Biochemist: The target is a bacterial antibiotic biosynthesis monooxygenase, possibly just one domain: MFLRIWTYGVLPDALNRFVAAYGPDGEWARLFARADGFLGTELFRDAGGGTRFVTVDRWRDEADWTAFLARWAQDYRTLDGRLAPLTGGQALLFEGASPGR

The starting design is a 72-residue minibinder: SKEEVRKEAAKVVLELLKEKKPKVVDEESFNKALGFAIWQVRKFYKERGLKIGDLDAIYLAQEVLEQYVEEN

How does it sit?

Structural biologist: Its second and third helices lie against a mostly helical patch, from target Glu62 to Arg77, and also reach the target's strand residues Arg4 and Glu95. All structures and outcomes here are computed predictions, not measurements. Each design is built on, and compared with, the best design so far.

Biochemist: True or false: the binder replacement Trp39Tyr would boost predicted affinity.

Structural biologist: True, predicted affinity rises sharply. On helix 2, tyrosine keeps tryptophan's packing against target Glu62 and Ala63 and adds Thr66, which also gains a hydrogen bond from the binder's Gly35 backbone. The smaller ring may let the helix settle more snugly. Tyr39 carries forward.

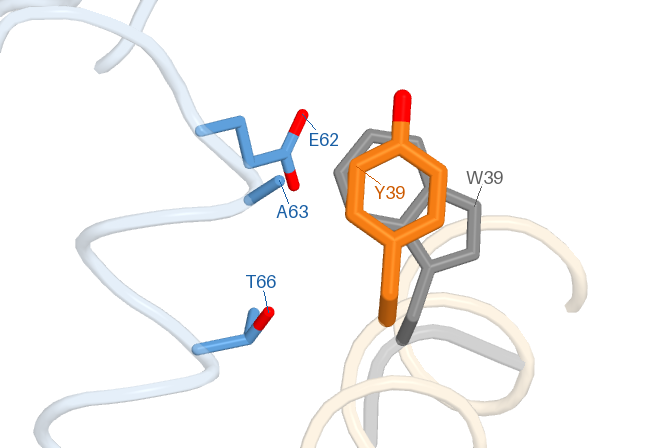
Trp39Tyr is shown with the old side chain gray, the new one orange, and target Glu62, Ala63 and Thr66 blue. Only one of the repeated predictions is pictured each time, with dashes for its possible hydrogen bonds; the text follows the consensus of the predictions, so the two can differ.

Biochemist: Is the binder predicted to bind better with Lys46Leu?

Structural biologist: No, far worse. In the best design so far, Lys46 on helix 2 forms salt bridges with target Glu62 and Glu95. Leucine only grazes Glu95 and has no charge to offer these acids, which probably explains the drop. Lysine stays.

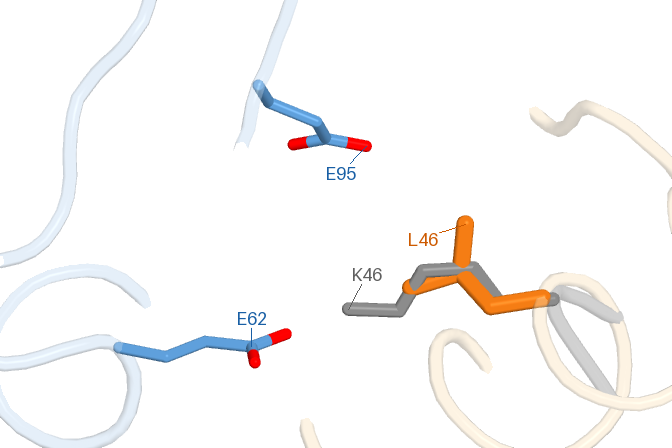
Lys46Leu is shown with target Glu62 and Glu95.

Biochemist: Tell me what Arg42Ala does to modelled affinity.

Structural biologist: It lowers it greatly. Arg42, on helix 2, pairs with those same two acids, despite lying near the target's positive Arg4. Alanine merely brushes target Thr66. The binder shifts, losing its Gly35 hydrogen bond and the packing of its Asn31 and Leu34 on target Arg71 and Ala70, respectively. Arginine seems to hold the helix in register, and it remains.

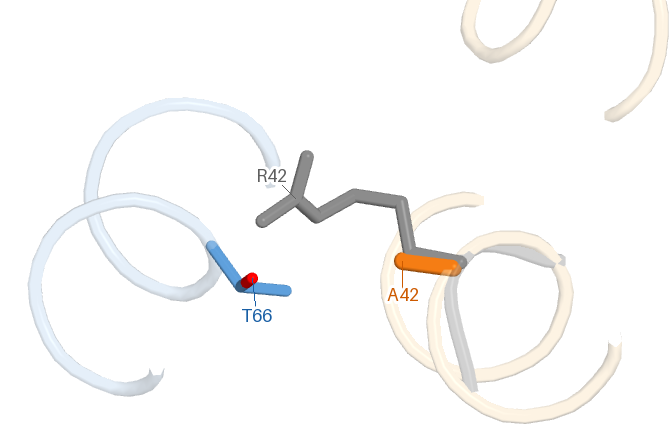
Arg42Ala appears beside target Thr66, with the old binder laid onto the new pose.

Biochemist: Up, down or flat: how does Tyr39Lys affect predicted binding?

Structural biologist: Down, by a lot. Lysine touches target Thr66 and Ala70 but gives up the ring's contacts with Glu62 and Ala63. Binder Leu34, Gly35 and Ile38 lose contacts too. Even near an acid, this position apparently needs a broad packing surface more than a positive charge.

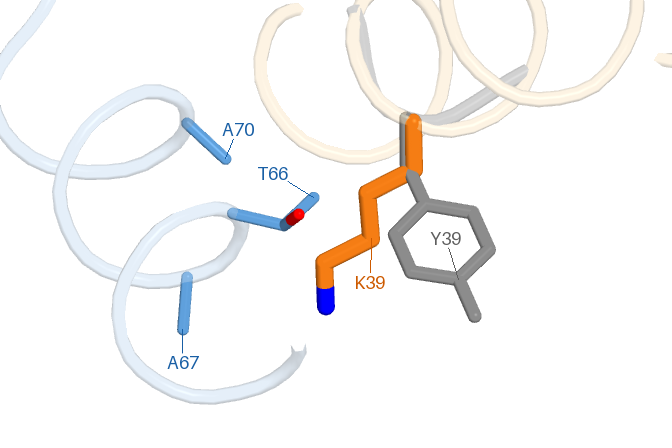
Tyr39Lys appears with target Thr66, Ala67 and Ala70, with the old binder laid onto the new pose.

Biochemist: True or false: Arg42Ile would raise computed affinity.

Structural biologist: False; computed affinity falls. Isoleucine rests against target Thr66 but cannot replace the salt bridges to Glu62 and Glu95. As with alanine, the binder moves and its Gly35 hydrogen bond disappears. New contacts, including a hydrogen bond from binder Gln62 to target Arg77, do not appear to compensate.

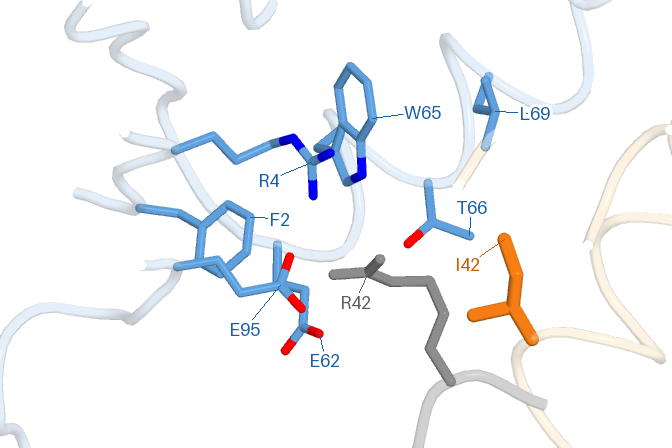
Arg42Ile is shown among target residues including Arg4, Glu62, Thr66 and Glu95.

Biochemist: Is binding expected to be better with Leu34Phe and Ile58Arg together?

Structural biologist: No, about the same. Phenylalanine on helix 2 meets target Ala70, as leucine does. On helix 3, arginine keeps isoleucine's contact with target Ala73 and trades packing on Leu69 for a hydrogen bond to its backbone. Elsewhere, binder Lys46 loses its bridge to target Glu95. The replacements could each be neutral or could cancel out, and neither is kept.

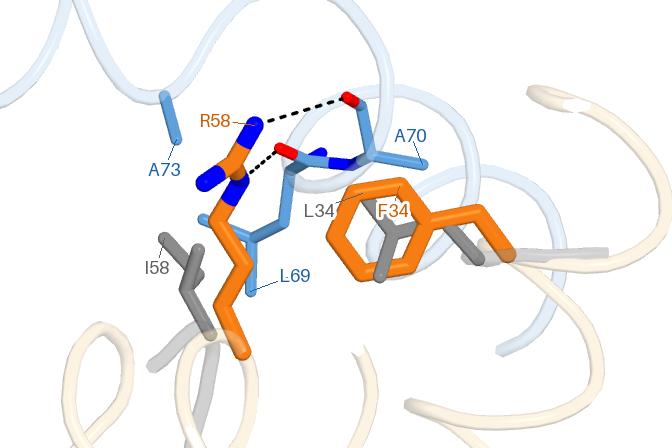
Leu34Phe and Ile58Arg are shown with target Leu69, Ala70 and Ala73.

Biochemist: What does Tyr59Ile do to predicted affinity?

Structural biologist: It lowers it. Tyr59 on helix 3 hydrogen-bonds to target Arg77, whereas isoleucine makes no lasting contact with the target. It is shorter and has no hydroxyl, so the lost bond is the likely cost. Tyrosine stays.

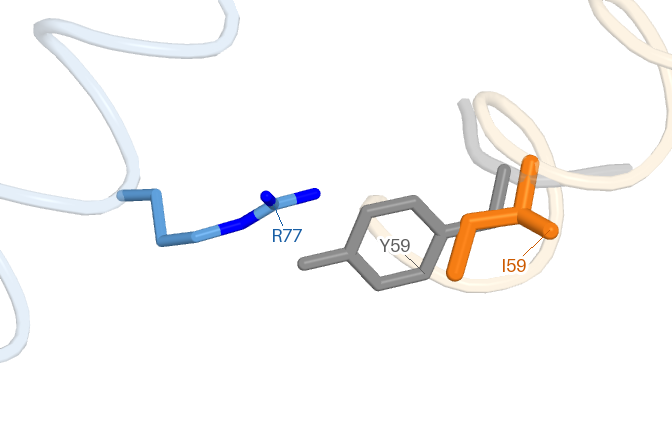
Tyr59Ile is shown beside target Arg77.

Biochemist: Up, down or flat: where does Lys46Met take modelled binding?

Structural biologist: Far down. The salt bridges to target Glu62 and Glu95 give way to a glancing touch on Glu62. Methionine is long and flexible like lysine, so this result, alongside leucine's, points to the missing charge.

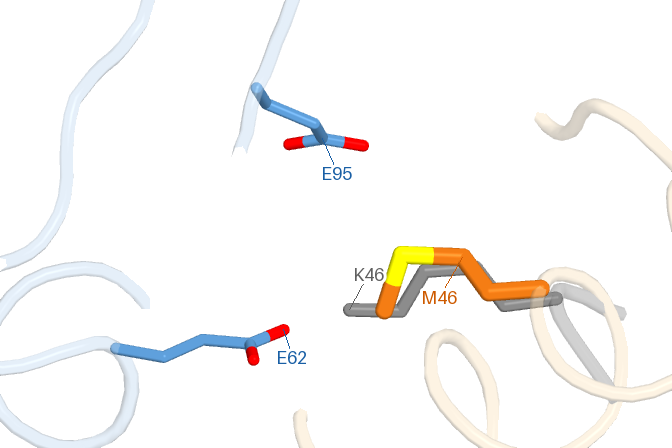
Lys46Met is shown with target Glu62 and Glu95.

Biochemist: True or false: Tyr39Asn would strengthen predicted binding.

Structural biologist: False; it is predicted to be much weaker. Asparagine only skims target Glu62 and Thr66, and the packing on Ala63 is gone, as is the binder's Gly35 hydrogen bond. A small polar side chain seems unable to cover the surface that the ring does.

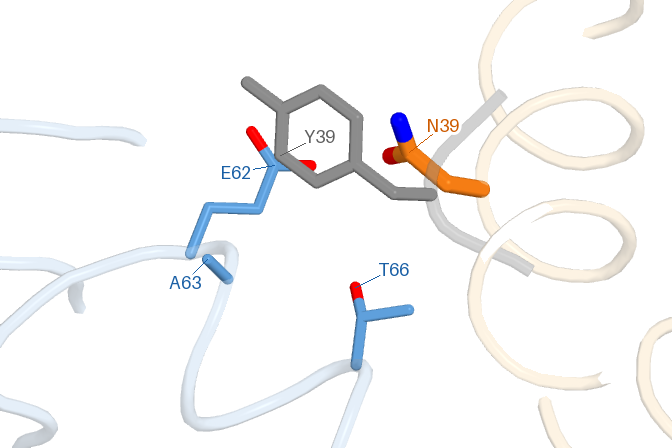
Tyr39Asn is shown with target Glu62, Ala63 and Thr66.

Biochemist: Does the binder bind better in the predictions with Arg42Gln and Leu55Phe?

Structural biologist: No, much worse. Glutamine lies against target Thr66 without arginine's salt bridges, and the binder shifts again. On helix 3, phenylalanine keeps leucine's contacts with target Tyr76 and Arg77 and adds Asp80. The other replacements of Arg42 make its loss the likelier cause, but the effect of Leu55Phe alone is unknown.

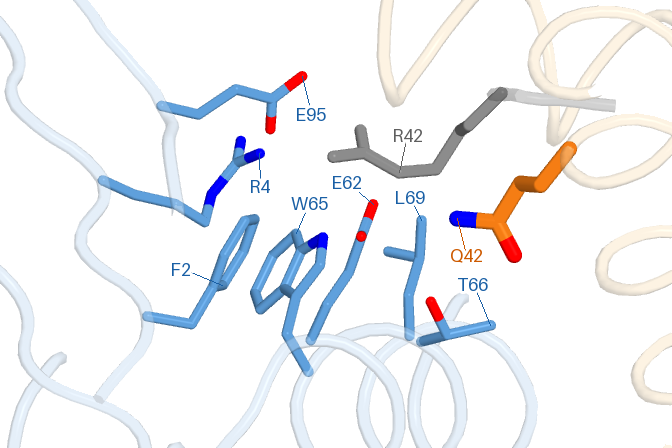
Arg42Gln is shown among target residues including Arg4, Glu62, Thr66 and Glu95.

Biochemist: Tell me what Leu34Val with Ile38Tyr does to computed affinity.

Structural biologist: It lowers it severely. In the best design so far, Leu34 touches target Ala70, while Ile38, a turn along helix 2, nestles against target Thr66, Leu69 and Ala70. The variant cannot be placed reliably on the target, so there are no new contacts to explain the result. Tyrosine might be too bulky, but that is conjecture.

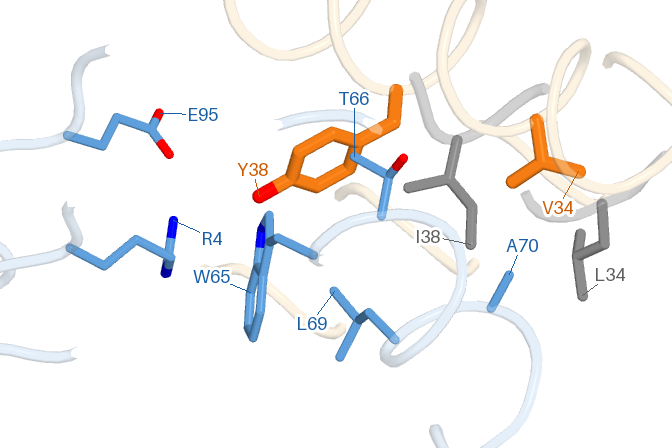
Leu34Val and Ile38Tyr are shown with target residues including Thr66, Leu69 and Ala70.

Biochemist: Up, down or flat: how do Phe36Glu and Lys46Arg affect predicted binding?

Structural biologist: Up, and both enter the best design so far. Position 36 on helix 2 has no stable target contact before or after. Arg46 bridges to target Glu62, where lysine reaches Glu95 as well, and binder Asp54 loses its packing on target Tyr76. Arginine preserves the positive charge, but the contacts do not explain the gain, and neither replacement can take sole credit.

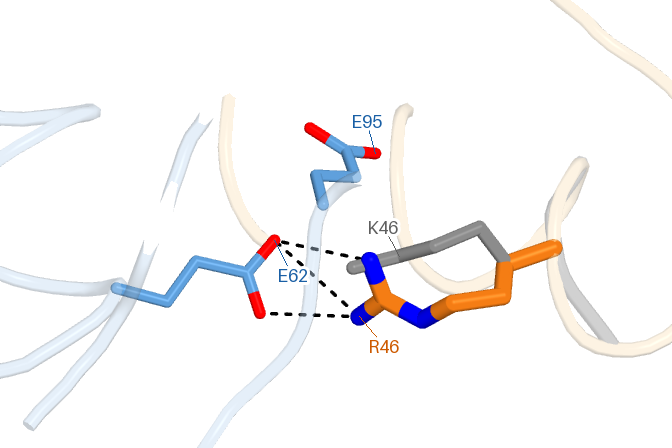
Lys46Arg is shown with target Glu62 and Glu95.

Biochemist: True or false: Ile38Thr with Tyr39Ser would boost modelled affinity.

Structural biologist: False; modelled affinity drops steeply. Between them, Ile38 and Tyr39 cover target Glu62, Ala63, Thr66, Leu69 and Ala70. With two small polar residues there, the binder's position is too uncertain to read contacts from. Lost packing is a plausible cause, though the two effects cannot be separated.

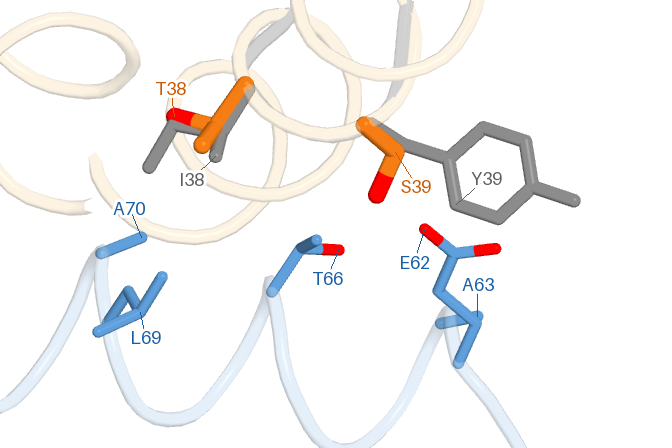
Ile38Thr and Tyr39Ser are laid onto the earlier design's pose, beside target Glu62, Ala63, Thr66, Leu69 and Ala70.

Biochemist: Is the binder expected to bind better with Asp54Val?

Structural biologist: No, far worse. Asp54 on helix 3 forms a salt bridge with target Arg4 and a hydrogen bond with Tyr76. Valine instead packs against target Trp65, Leu69 and Tyr76. That hydrophobic contact apparently cannot make up for depriving two polar groups of their partner, so aspartate stays.

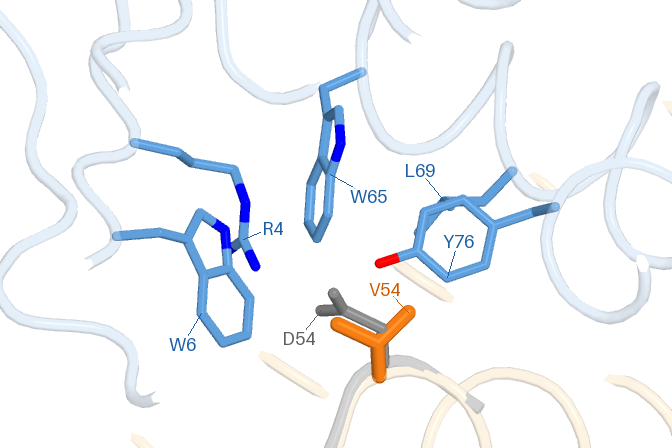
Asp54Val is shown with target Arg4, Trp6, Trp65, Leu69 and Tyr76.

Biochemist: What do Ile38Met and Asp54Ala do to predicted affinity?

Structural biologist: They lower it greatly. Methionine keeps target Thr66 and Leu69 but exchanges Ala70 for Trp65. Alanine also touches target Trp65, while giving up the bonds to Arg4 and Tyr76. The valine result suggests that losing aspartate could be enough, though methionine may contribute.

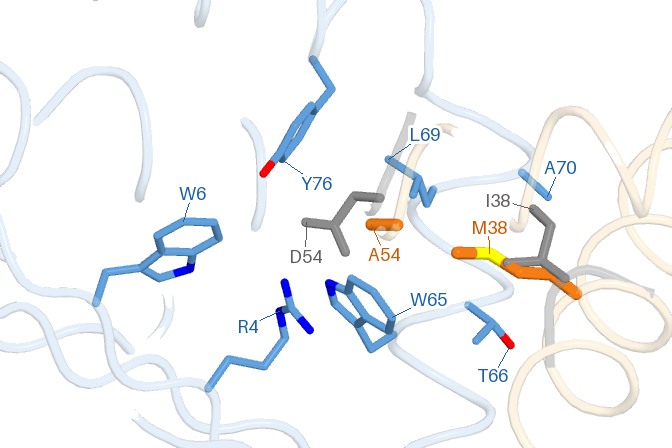
Ile38Met and Asp54Ala are shown with target residues including Arg4, Trp65, Thr66, Leu69 and Tyr76.

Biochemist: Up, down or flat: how does Ile58Tyr affect computed binding?

Structural biologist: Up. Tyrosine retains isoleucine's packing against target Leu69 and Ala73 and extends to Ala70. Binder Asp54 gains contact with target Trp65, while binder Asn31 leaves target Arg71. The small alanines probably leave room for a ring to lie along the target helix. Tyr58 carries forward.

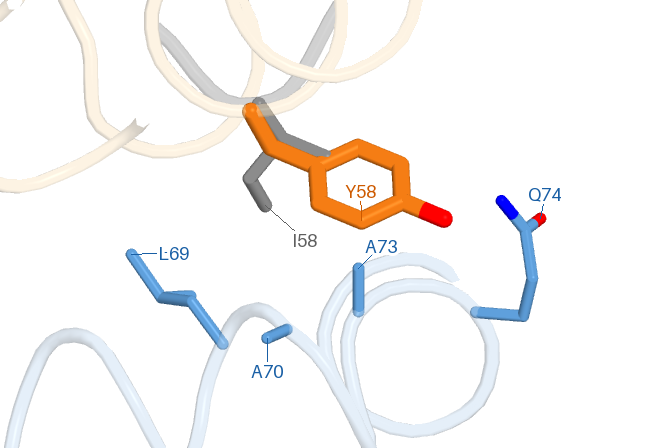
Ile58Tyr is shown with target Leu69, Ala70, Ala73 and Gln74.

Biochemist: True or false: Gly35Ala with Ile38Phe would increase predicted affinity.

Structural biologist: False; predicted affinity falls a long way. Alanine touches target Ala67, but glycine's backbone hydrogen bond to Thr66 is lost. Phenylalanine, like methionine, swaps target Ala70 for Trp65, and binder Asp54 loses its hydrogen bond to target Tyr76. Added bulk at either position may disturb the close fit of helix 2, and neither replacement is kept.

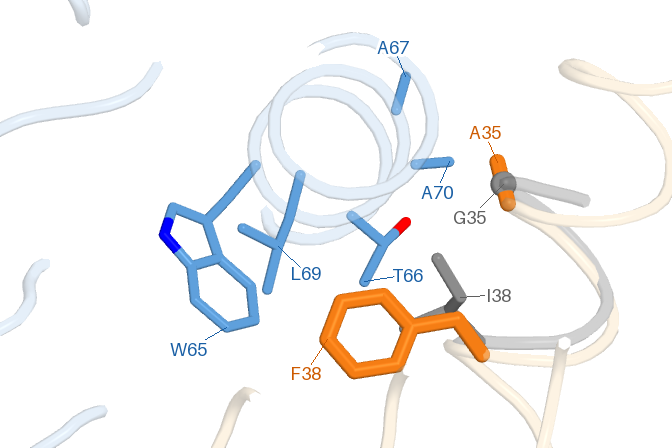
Gly35Ala and Ile38Phe are shown with target Trp65, Thr66, Ala67, Leu69 and Ala70.

Biochemist: Which design is best overall?

Structural biologist: The one carrying Phe36Glu, Trp39Tyr, Lys46Arg and Ile58Tyr. It is predicted to bind far better than the start, with a confidently modelled interface. Its sequence is: SKEEVRKEAAKVVLELLKEKKPKVVDEESFNKALGEAIYQVRKFYRERGLKIGDLDAYYLAQEVLEQYVEEN

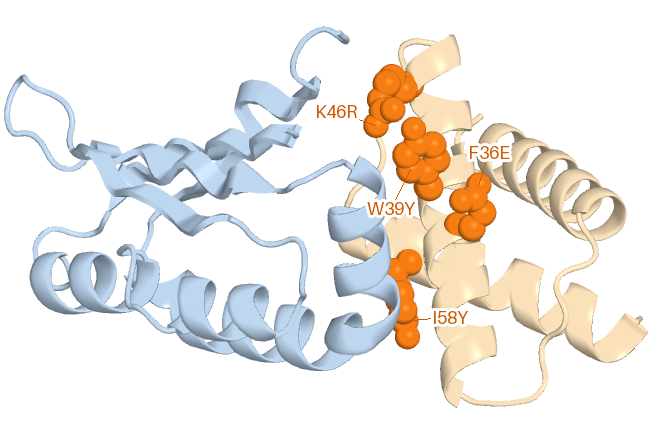
The final complex shows the target in pale blue and the binder in pale orange, with side chains that differ from the start as orange spheres.

Biochemist: What does this target want from a binder?

Structural biologist: The predictions favor matched charges beside closely fitted packing. On the binder, that means arginine at 42 and a positive residue at 46, facing target Glu62 and Glu95, plus aspartate at 54 for target Arg4 and Tyr76. They favor tyrosines at 39 and 58 to cover the target helix, and another at 59 to hydrogen-bond with target Arg77.

Binder Gly35 and Ile38 look worth keeping around target Thr66, with Leu34 and Leu55 adding hydrophobic contact, although these four change only in paired replacements. The predictions argue against neutralizing positions 42, 46 or 54, even in exchange for packing, and against replacing the ring at 39 with a small polar or flexible charged side chain. Size alone is no guide either, since tyrosine there ranks far above tryptophan.